The surface that this binder covers on its target, a phosphotransferase family protein from Pseudomonadota, is a cleft lined with acidic and hydrophobic side chains and bordered by loops and arginine-bearing helices. The binder is a 79-residue minibinder with two helices. All structures here are modelled, so every effect on binding is a prediction too.

Target sequence: MTSDIVLSAKSLPQIKEFRMTLETTPLPDLARLRAWLETEVGAVQSLSVSAVQGGASNLIYKVNVNDRQFALRRPPLVANDASSNNILREMKLLRAIAETQIPHTRLVAGCEDPEVIGAPFALLEWHAGFAGKSPLPPGIEGNPEASRQMAFELVDALAELANTDWQAIGLEGFGKPERFLERQVSRWSAQLERYKVRDIPGLDELGQWLVANTPAMQRSALIHGDYQFINVMYDASEPVKLSAIVDWEMATIGDPLLDLGWMLAGWQEVGEEATYANYIDWQWMPTRQELARRYADKTGLDISRLNYYMALSMFKLAIIMEGAYARYVAGKSTHEVHARMEHDVPVMVQRGLRFTTLNS

Starting binder: MSLEERLRRILERYLRDEESMYEELLEALAAVDDDDDDDDSEENKQDLRFEYRQIMYALTFSPEQNLRDALEEYERRNR

Backbone model:
């Protein structure tokens, strides 16, 4: 027992380690995995596997083969064809970007044979860096220059994604870029109708503004689909360097400014109230304008309509988080965070409406 | 109840809710298959995955706050 334990940014690693001791993630069949590894990465003198708790829907294992380290990524233990096909789709993407300048974790080998560990899986290079969330490593946490460098690296990697010739790397058919923006409001409004439990002040106004103000798409690009600090890895080098964009499950072909808008909708500037993106210290970060200008300089894309993309991002998030509230109302969730969405969803809508009044 | 038992109960509740959401996602994804010739089916699946992912992010912060509340109560009782 310790009366000095405080749940704060400093105690986050302890909480994650404690959570890992409670999760009962079974290990894969080591005999079959060993045989597969011998065909793919060479002779195996020693093999150890341990669970690494990642995203909620995915299993990740750390795999040590001799003196080399890998990440093994597979669908959850309870899976259907849709979840198994999603890992195959992710592996197709990782193969396509392997020789590009996009920072990513390299796919070492993929296995489509479910007989090896019970599901298809990806064997990735092990990446030893840190994610863009608190706590950051000593010397980086609270450092103004490191914070700005992290943000510039973040937007530069996004620009590299937008500049990649997705057709030349074999991603034709990977997404549906035709009329991408024009379909967003109606699709997300239809999603809301599955679970809507109340009128949401300002949501109709925001949706109408988005329809009336839809820009022409300037070009199609590979987009990450959930681009933000928590989905990238950094090295603690001097200067700090973004080493990998991770978690490509949402990737598709579409409007590259959607990724920028999603990233910046959650961005906090000095003097703004805290938002839903309260996982990092925003005190030293560049402004949205600094990042958007840097992105435009690197891509040649016109950012004059960035307010549309940020407003669209808040429209989508508000609808999604109303689903969390609906789960709470239905008794399917017991978490206070989902209950707080009764208040927080209207706040998200108002943030979206404020973006509609900005001139970039 | 010991601190470890309280923390275990909080995290088990969180993991149960997470498992329930994943099962809902699997059912929702399976329901999209009734329109396999439509290019929209893969887009619909991606929208569902995105929805559940963002809701899961909100759950990720919930166990941390519940652990903080448990520790503060423990400290009050031991003053």
């Amino acid at each position: 027992m310790t009366s000095d334990i405080v749940l704060s940014a400093k105690s986050l690693p302890q909480i994650k380690e404690f959570r890992m001791t409670l999760e009962t993630t079974p290990l894969p069949d080591l005999a079959r995995l060993r045989a597969w590894l011998e065909t793919e990465v060479g002779a195996v003198q020693s093999l150890s596997v341990s669970a690494v708790q990642g995203g909620a829907s995915n299993l990740i294992y750390k795999v040590n083969v001799n003196d080399r380290q890998f990440a093994l990524r597979r669908p959850p233990l309870v899976a259907n064809d849709a979840s198994s096909n999603n890992i195959l789709r992710e592996m197709k993407l990782l193969r396509a970007i392997a020789e590009t300048q996009i920072p990513h974790t390299r796919l070492v080998a993929g296995c489509e044979d479910p007989e090896v560990i019970g599901a298809p899986f990806a064997l990735l290079e092990w990446h030893a860096g840190f994610a863009g969330k608190s706590p950051l490593p000593p010397g980086i946490e609270g450092n103004p220059e490191a914070s700005r460098q992290m943000a510039f690296e973040l937007v530069d990697a996004l620009a590299e994604l937008a500049n990649t010739d997705w057709q030349a790397i074999g991603l034709e058919g990977f997404g549906k870029p035709e009329r991408f923006l024009e379909r967003q409001v109606s699709r997300w409004s239809a999603q809301l109708e599955r679970y809507k439990v109340r009128d949401i002040p300002g949501l109709d106004e925001l949706g109408q503004w988005l329809v009336a103000n839809t820009p022409a798409m300037q070009r199609s690009a590979l987009i990450h689909g959930d681009y933000q600090f928590i989905n990238v890895m950094y090295d603690a080098s001097e200067p700090v360097k973004l080493s990998a964009i991770v978690d490509w499950e949402m990737a598709t072909i579409g409007d590259p400014l959607l990724d920028l808008g999603w990233m910046l909708a959650g961005w906090q500037e000095v003097g703004e109230e805290a938002t839903y993106a309260n996982y990092i210290d925003w005190q030293w970060m560049p402004t949205r304008q600094e990042l958007a200008r840097r992105y435009a300089d690197k891509t040649g894309l016109d950012i004059s309509r960035l307010n549309y993309y940020m407003a669209l991002s808040m429209f989508k998030l508000a609808i999604i988080m109303e689903g969390a509230y609906a789960r709470y109302v239905a008794g399917k969730s017991t978490h206070e965070v989902h209950a707080r969405m009764e208040h927080d969803v209207p706040v998200m809508v108002q943030r979206g409406l404020r973006f509609t009044t900005l001139n970039s | 109840m010991s601190l470890e038992e309280r923390l275990r109960r909080i995290l088990e509740r969180y993991l149960r809710d997470e498992e329930s959401m994943y099962e809902e996602l699997l059912e929702a994804l399976a329901a999209v298959d009734d329109d396999d010739d439509d290019d929209d089916s893969e887009e619909n699946k991606q929208d569902l995955r995105f929805e559940y992912r963002q809701i899961m992010y909100a759950l990720t912060f919930s166990p941390e706050q519940n652990l903080r509340d448990a520790l503060e109560e423990y400290e009050r009782r031991n003053r």

Mutations always belong to the binder, and each variant is built on and compared with the running best, initially the starting design.

The first variant is D17E/I55Q. Asp17, in the first helix, hydrogen-bonds to the target's Thr334 and His335, while Ile55, in the second, rests against the target's Ile320 and Ala324. The pair is predicted to strengthen binding and becomes the running best. Glu17 reaches the target's Ser333 and bonds to both backbone and side chain of Thr334. Gln55 keeps the Ala324 contact and bonds to the Ile320 backbone. Better access to backbone partners may explain the gain, though neither mutation is tested alone.

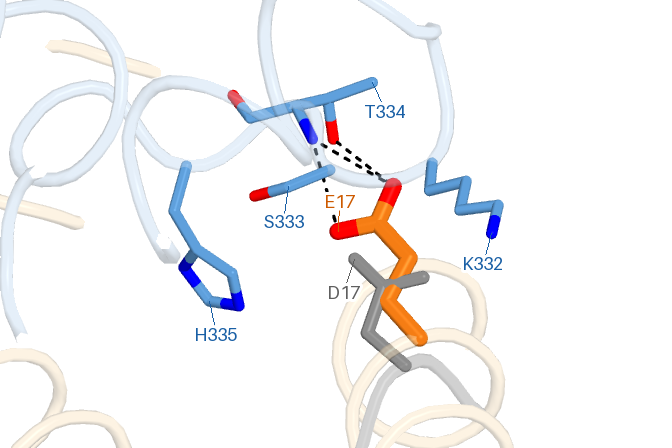
D17E beside target residues Lys332 to His335, with the old side chain gray, the new one orange and the target blue. Dashes in these pictures mark polar contacts in a single prediction; the discussion ignores those that don't recur across predictions.

In A31Q/A58V, Ala31 has no lasting partner, whereas Ala58 nestles among the target's Tyr276, Met321 and Val337. By the model, this variant is far less likely to bind. It cannot be placed reliably, so its contacts are unknown. A branched valine may crowd the space that alanine fills, but Gln31 cannot be ruled out.

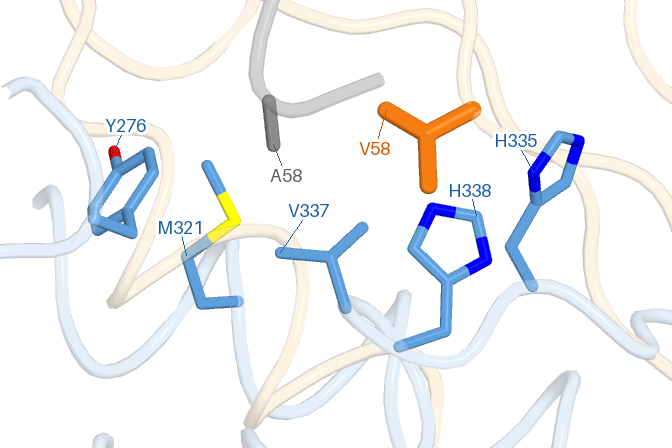
A58V, laid onto the earlier design's pose, among target Tyr276, Met321 and Val337.

L7Y/L29K replaces two first-helix leucines, Leu7 against the target's Ile15 and Leu29 against its Ala82. Binding is predicted to weaken. Tyr7 finds the target's Leu12 and Phe18, but Lys29 only grazes its Ser83. Trading a hydrophobic contact for a charge with no partner is a plausible cost.

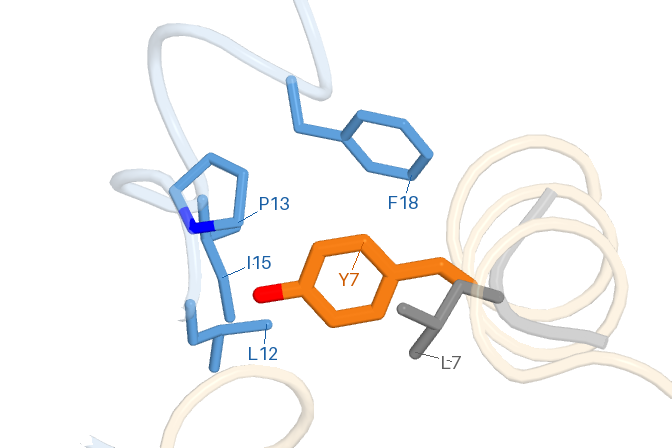
L7Y near target Leu12, Ile15 and Phe18, with the old binder laid onto the new pose.

L7Y returns in L7Y/E24D/Y57K. Glu24 forms salt bridges with the target's Arg327 and Lys332, and Tyr57 hydrogen-bonds to its Asp226 and Asn231 while leaning on Ile230. Predicted binding is essentially unchanged, and the running best stays. Tyr7 meets the target's Leu12, and Asp24 retains Arg327. Lys57 still lies along Ile230, pairs with Asp226 and bonds to the target's Gln228, perhaps replacing what tyrosine offered.

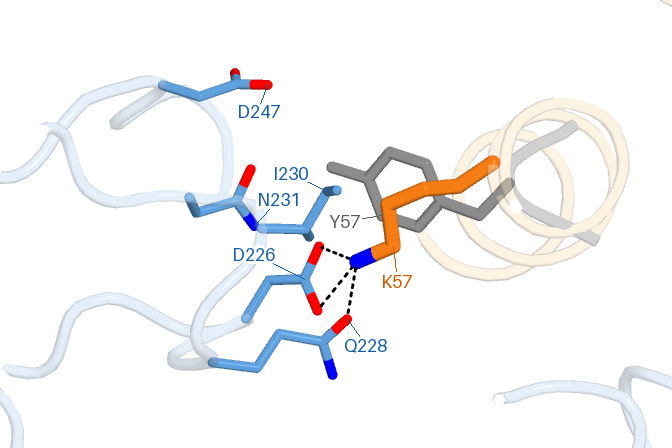
Y57K with target Asp226, Gln228, Ile230 and Asn231.

Next comes M21F/L29K/Y52F. Met21 lies against the target's Arg327, Leu29 touches its Ala82, and Tyr52 bonds to its Ala56 backbone. The combination is predicted to be severely damaging. Phe21 keeps Arg327, but Phe52 has no hydroxyl to bond with, and Lys29 again loses Ala82. The binder's Tyr22 and Leu26 also lose contacts with the target's Val78. L29K is a suspect because it recurs, though the size of the drop may depend on the combination.

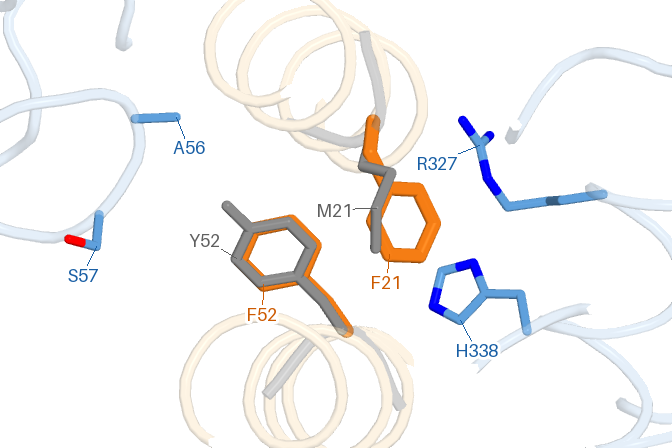
M21F and Y52F with target Ala56, Ser57, Arg327 and His338.

L7Y/M21F combines two familiar mutations, at the positions facing the target's Ile15 and Arg327. The model predicts that they are tolerated, without a gain worth keeping. Tyr7 contacts the target's Leu12 and Phe18 and bonds to its Pro13 backbone, while Phe21 stays on Arg327. Both sites seem to accept a ring, which strengthens the suspicion of L29K.

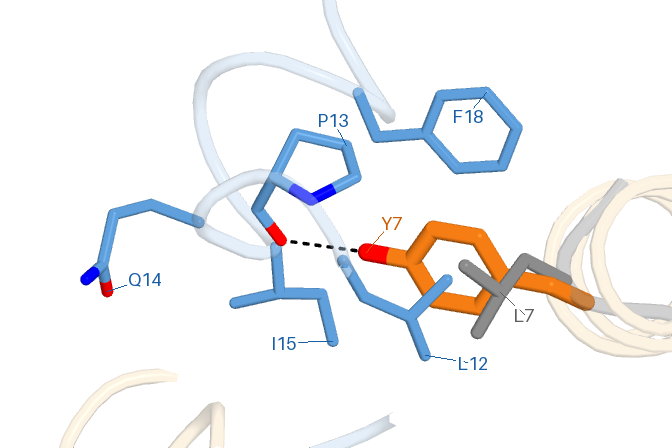
L7Y alongside target Leu12, Pro13, Ile15 and Phe18.

M21W/L26V enlarges the residue on the target's Arg327 and shortens Leu26, which lies over the target's Val78 and Ala79 and bonds through its backbone to Asn80. This variant is less likely to bind, by the model. Trp21 adds the target's Ala324 and His338, but Val26 hardly reaches its loop, and the binder's Tyr22 and Leu29 lose their links to Val78 and Ala82. Loosening this edge may be the cost, although tryptophan's bulk could contribute.

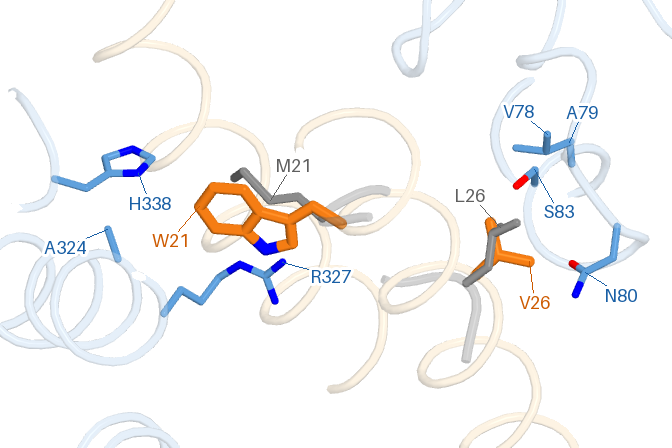
L26V and M21W with target Val78, Ala79, Asn80, Ala324, Arg327 and His338.

D34E/R68K conserves both charges. Asp34 has no regular target contact, and Arg68 bonds to the backbone of the target's Leu7. Predicted binding holds level, so neither is kept. Glu34 remains unengaged and Lys68 simply rests on that leucine, suggesting that the hydrogen bond matters little.

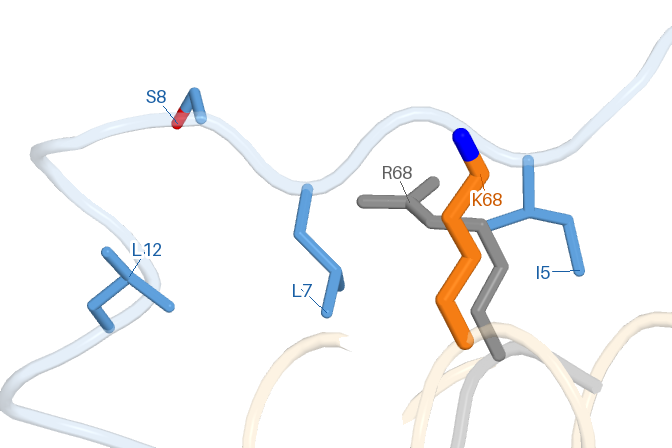
R68K near target Ile5, Leu7, Ser8 and Leu12.

In R13Q/L15Q, Arg13 bonds to the target's Thr334, and Leu15 lies against its Arg19, Leu22 and Glu23. The swaps are predicted to be tolerated but are not adopted. Gln13 only brushes Thr334 and Gln15 disengages, so these contacts appear dispensable.

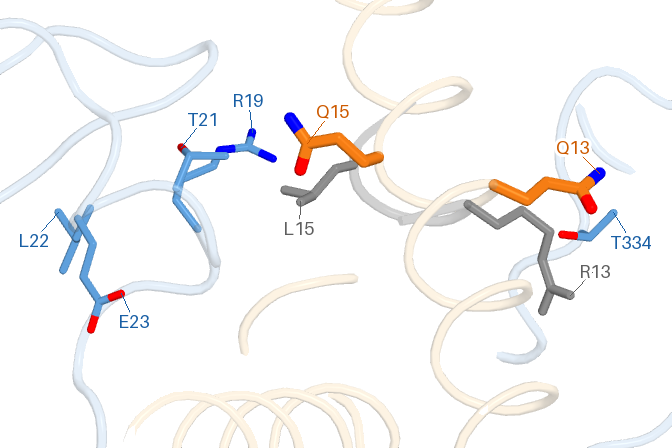
L15Q and R13Q with target Arg19, Leu22, Glu23 and Thr334.

A30R/E51K/P63T includes a charge reversal at Glu51, which bonds to the target's Gln191 and Tyr195 and touches its Ile320. Ala30 and Pro63 only skim the target's Asn80 and Lys16, respectively. The set is predicted to be advantageous and becomes the running best. Lys51 keeps the Gln191 bond and lies against Tyr195 and Ile320, Thr63 meets the target's Ile15, and Arg30 stays marginal. The binder's Arg13 also gains a salt bridge to the target's Glu336. Lysine's long carbon chain may suit its hydrophobic neighbours, and removing proline may relax the helix, but the credit cannot be divided.

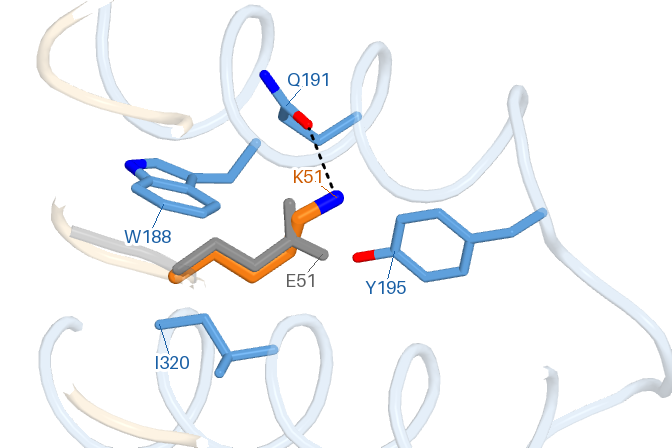
E51K among target Trp188, Gln191, Tyr195 and Ile320.

On this new background comes E24D/Y52F/Y74W. Glu24 pairs with the target's Arg327, Tyr52 now scarcely reaches its Ala56, and Tyr74 has no stable partner. No real change in binding is predicted, and the running best stands. Asp24 bridges to the target's Arg327 and Lys332, so either acid seems adequate. Both new rings remain peripheral.

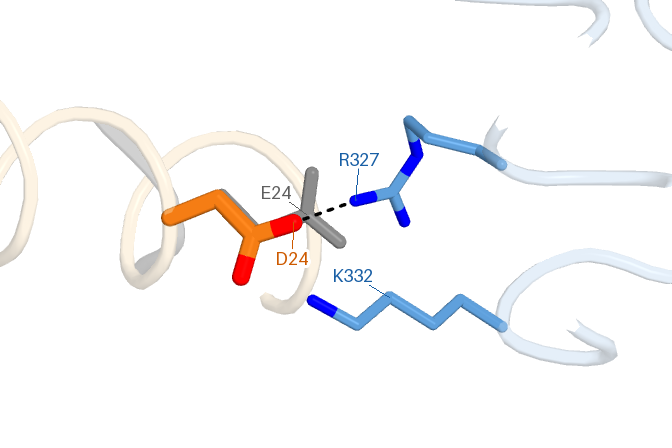
E24D facing target Arg327 and Lys332.

S20G/A28G/Y74W alters Ser20, which bonds to the target's Arg327, and two residues without lasting contacts. The variant is about as likely to bind, by the model, and is set aside. Gly20 loses the bond, while Gly28 and Trp74 remain unengaged. The binder's nearby acids may hold Arg327 well enough.

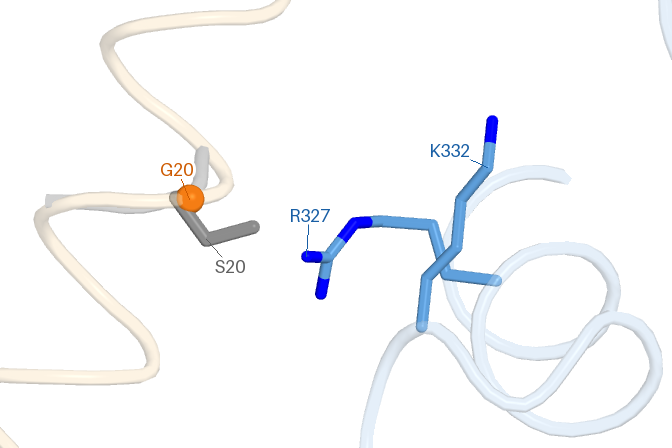
S20G near target Arg327 and Lys332.

E64I/L71Q/E75S changes the far end of the second helix. Glu64 bonds to the target's Ile15 backbone and pairs with its Lys133, while Leu71 and Glu75 lightly touch its N-terminal loop. The predicted effect is neutral, and nothing carries forward. Ile64 keeps only a nonpolar contact with Ile15, Gln71 meets the target's Leu12, and Ser75 has no partner. The lost polar links may be worth little, as often happens near solvent.

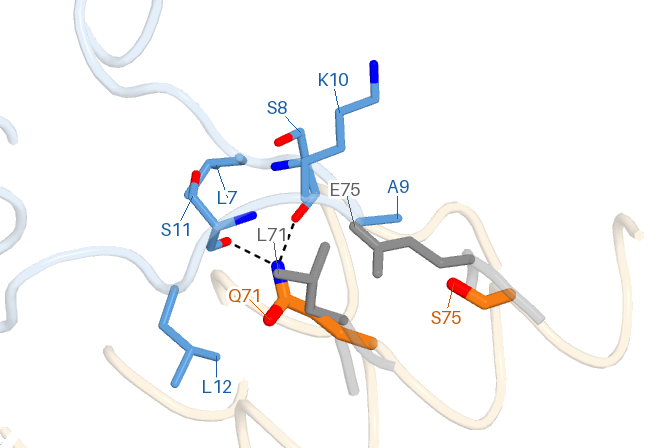
L71Q and E75S beside target residues Leu7 to Leu12.

R13Q/Y52F/Y57K revisits Arg13, now on the target's His335 and Glu336, Tyr52, at the fringe of its Ala56, and Tyr57, bonded to its Asp226 and Asn231. These mutations are predicted to be tolerated, leaving the running best in place. Gln13 keeps His335 without the salt bridge, Phe52 disengages, and Lys57 again contacts the target's Asp226, Gln228 and Ile230. Tyr52's hydroxyl looks unnecessary on this background.

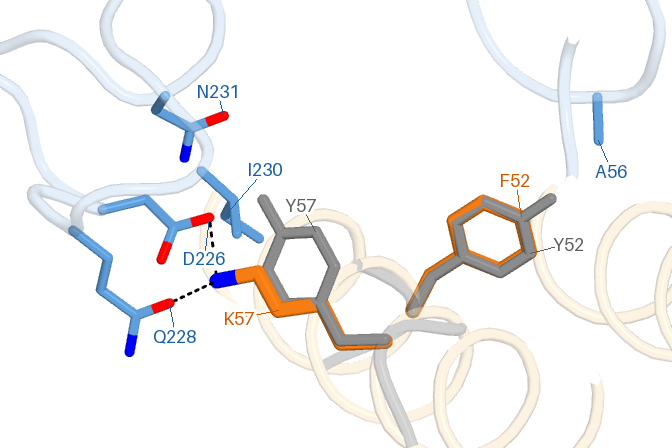
Y57K and Y52F with target Ala56, Asp226, Gln228 and Ile230.

In L11V/Y14A/Y57F, Leu11 sits against the target's Phe18, Arg19 and Leu22, Tyr14 touches its Ile15, and Tyr57 bonds to its Asp226 and Asn231. Predicted binding hardly moves, so the variant is not kept. Val11 retains the same partners, and Ala14 loses contact. Phe57 gives up the hydrogen bonds but lies against the target's Ile230, Tyr276, Ala277 and Tyr279. Tyrosine, lysine and phenylalanine all touch Ile230, which may be their common contribution.

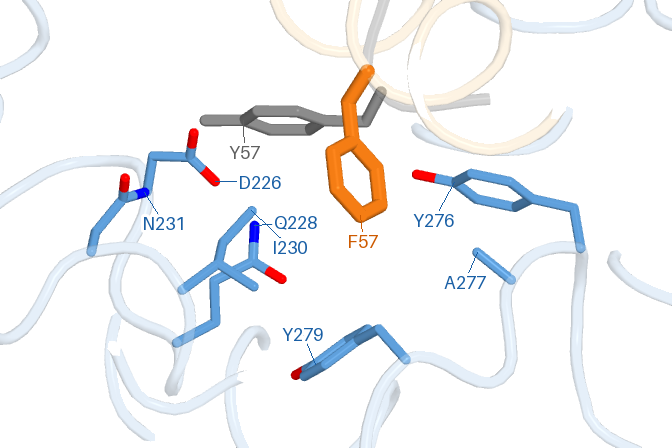
Y57F with target Asp226, Ile230, Tyr276, Ala277 and Tyr279.

The best design overall carries D17E/A30R/E51K/I55Q/P63T. By the model, it is far more likely to bind than the starting design, and its interface is predicted with confidence.

Final binder: MSLEERLRRILERYLREEESMYEELLEALRAVDDDDDDDDSEENKQDLRFKYRQQMYALTFSTEQNLRDALEEYERRNR

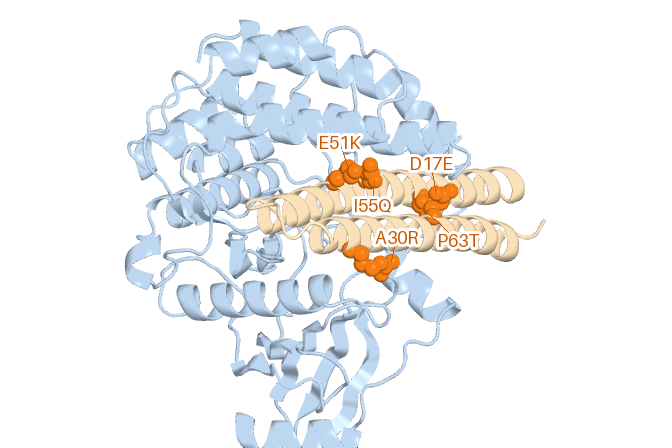
The final complex, with the target pale blue, the binder pale orange and the side chains that differ from the start as orange spheres.

The predictions favor a second helix that fills the cleft. The binder's Phe50 sits among the target's Trp188, Met250, Trp262 and Ile320, its Arg53 pairs with the target's Asp226, Asp247 and Glu249, and its Gln54 bonds to Asp226. Acids at binder positions 40, 43 and 47 meet the target's Arg187. None of these is mutated, so their importance is inferred from contacts alone.

Around that core, the model favors Glu17 with Gln55, and Lys51 with Arg30 and Thr63, each as a group. Binder position 57 accepts a ring or a long chain against the target's Ile230, position 24 either acid opposite its Arg327, and position 21 methionine or phenylalanine. Positions 7, 11, 13, 15, 64 and 68 appear forgiving. Although no variant isolates them, the changes to avoid are extra bulk at Ala58, lysine in place of Leu29, and a shortened Leu26 combined with tryptophan at 21.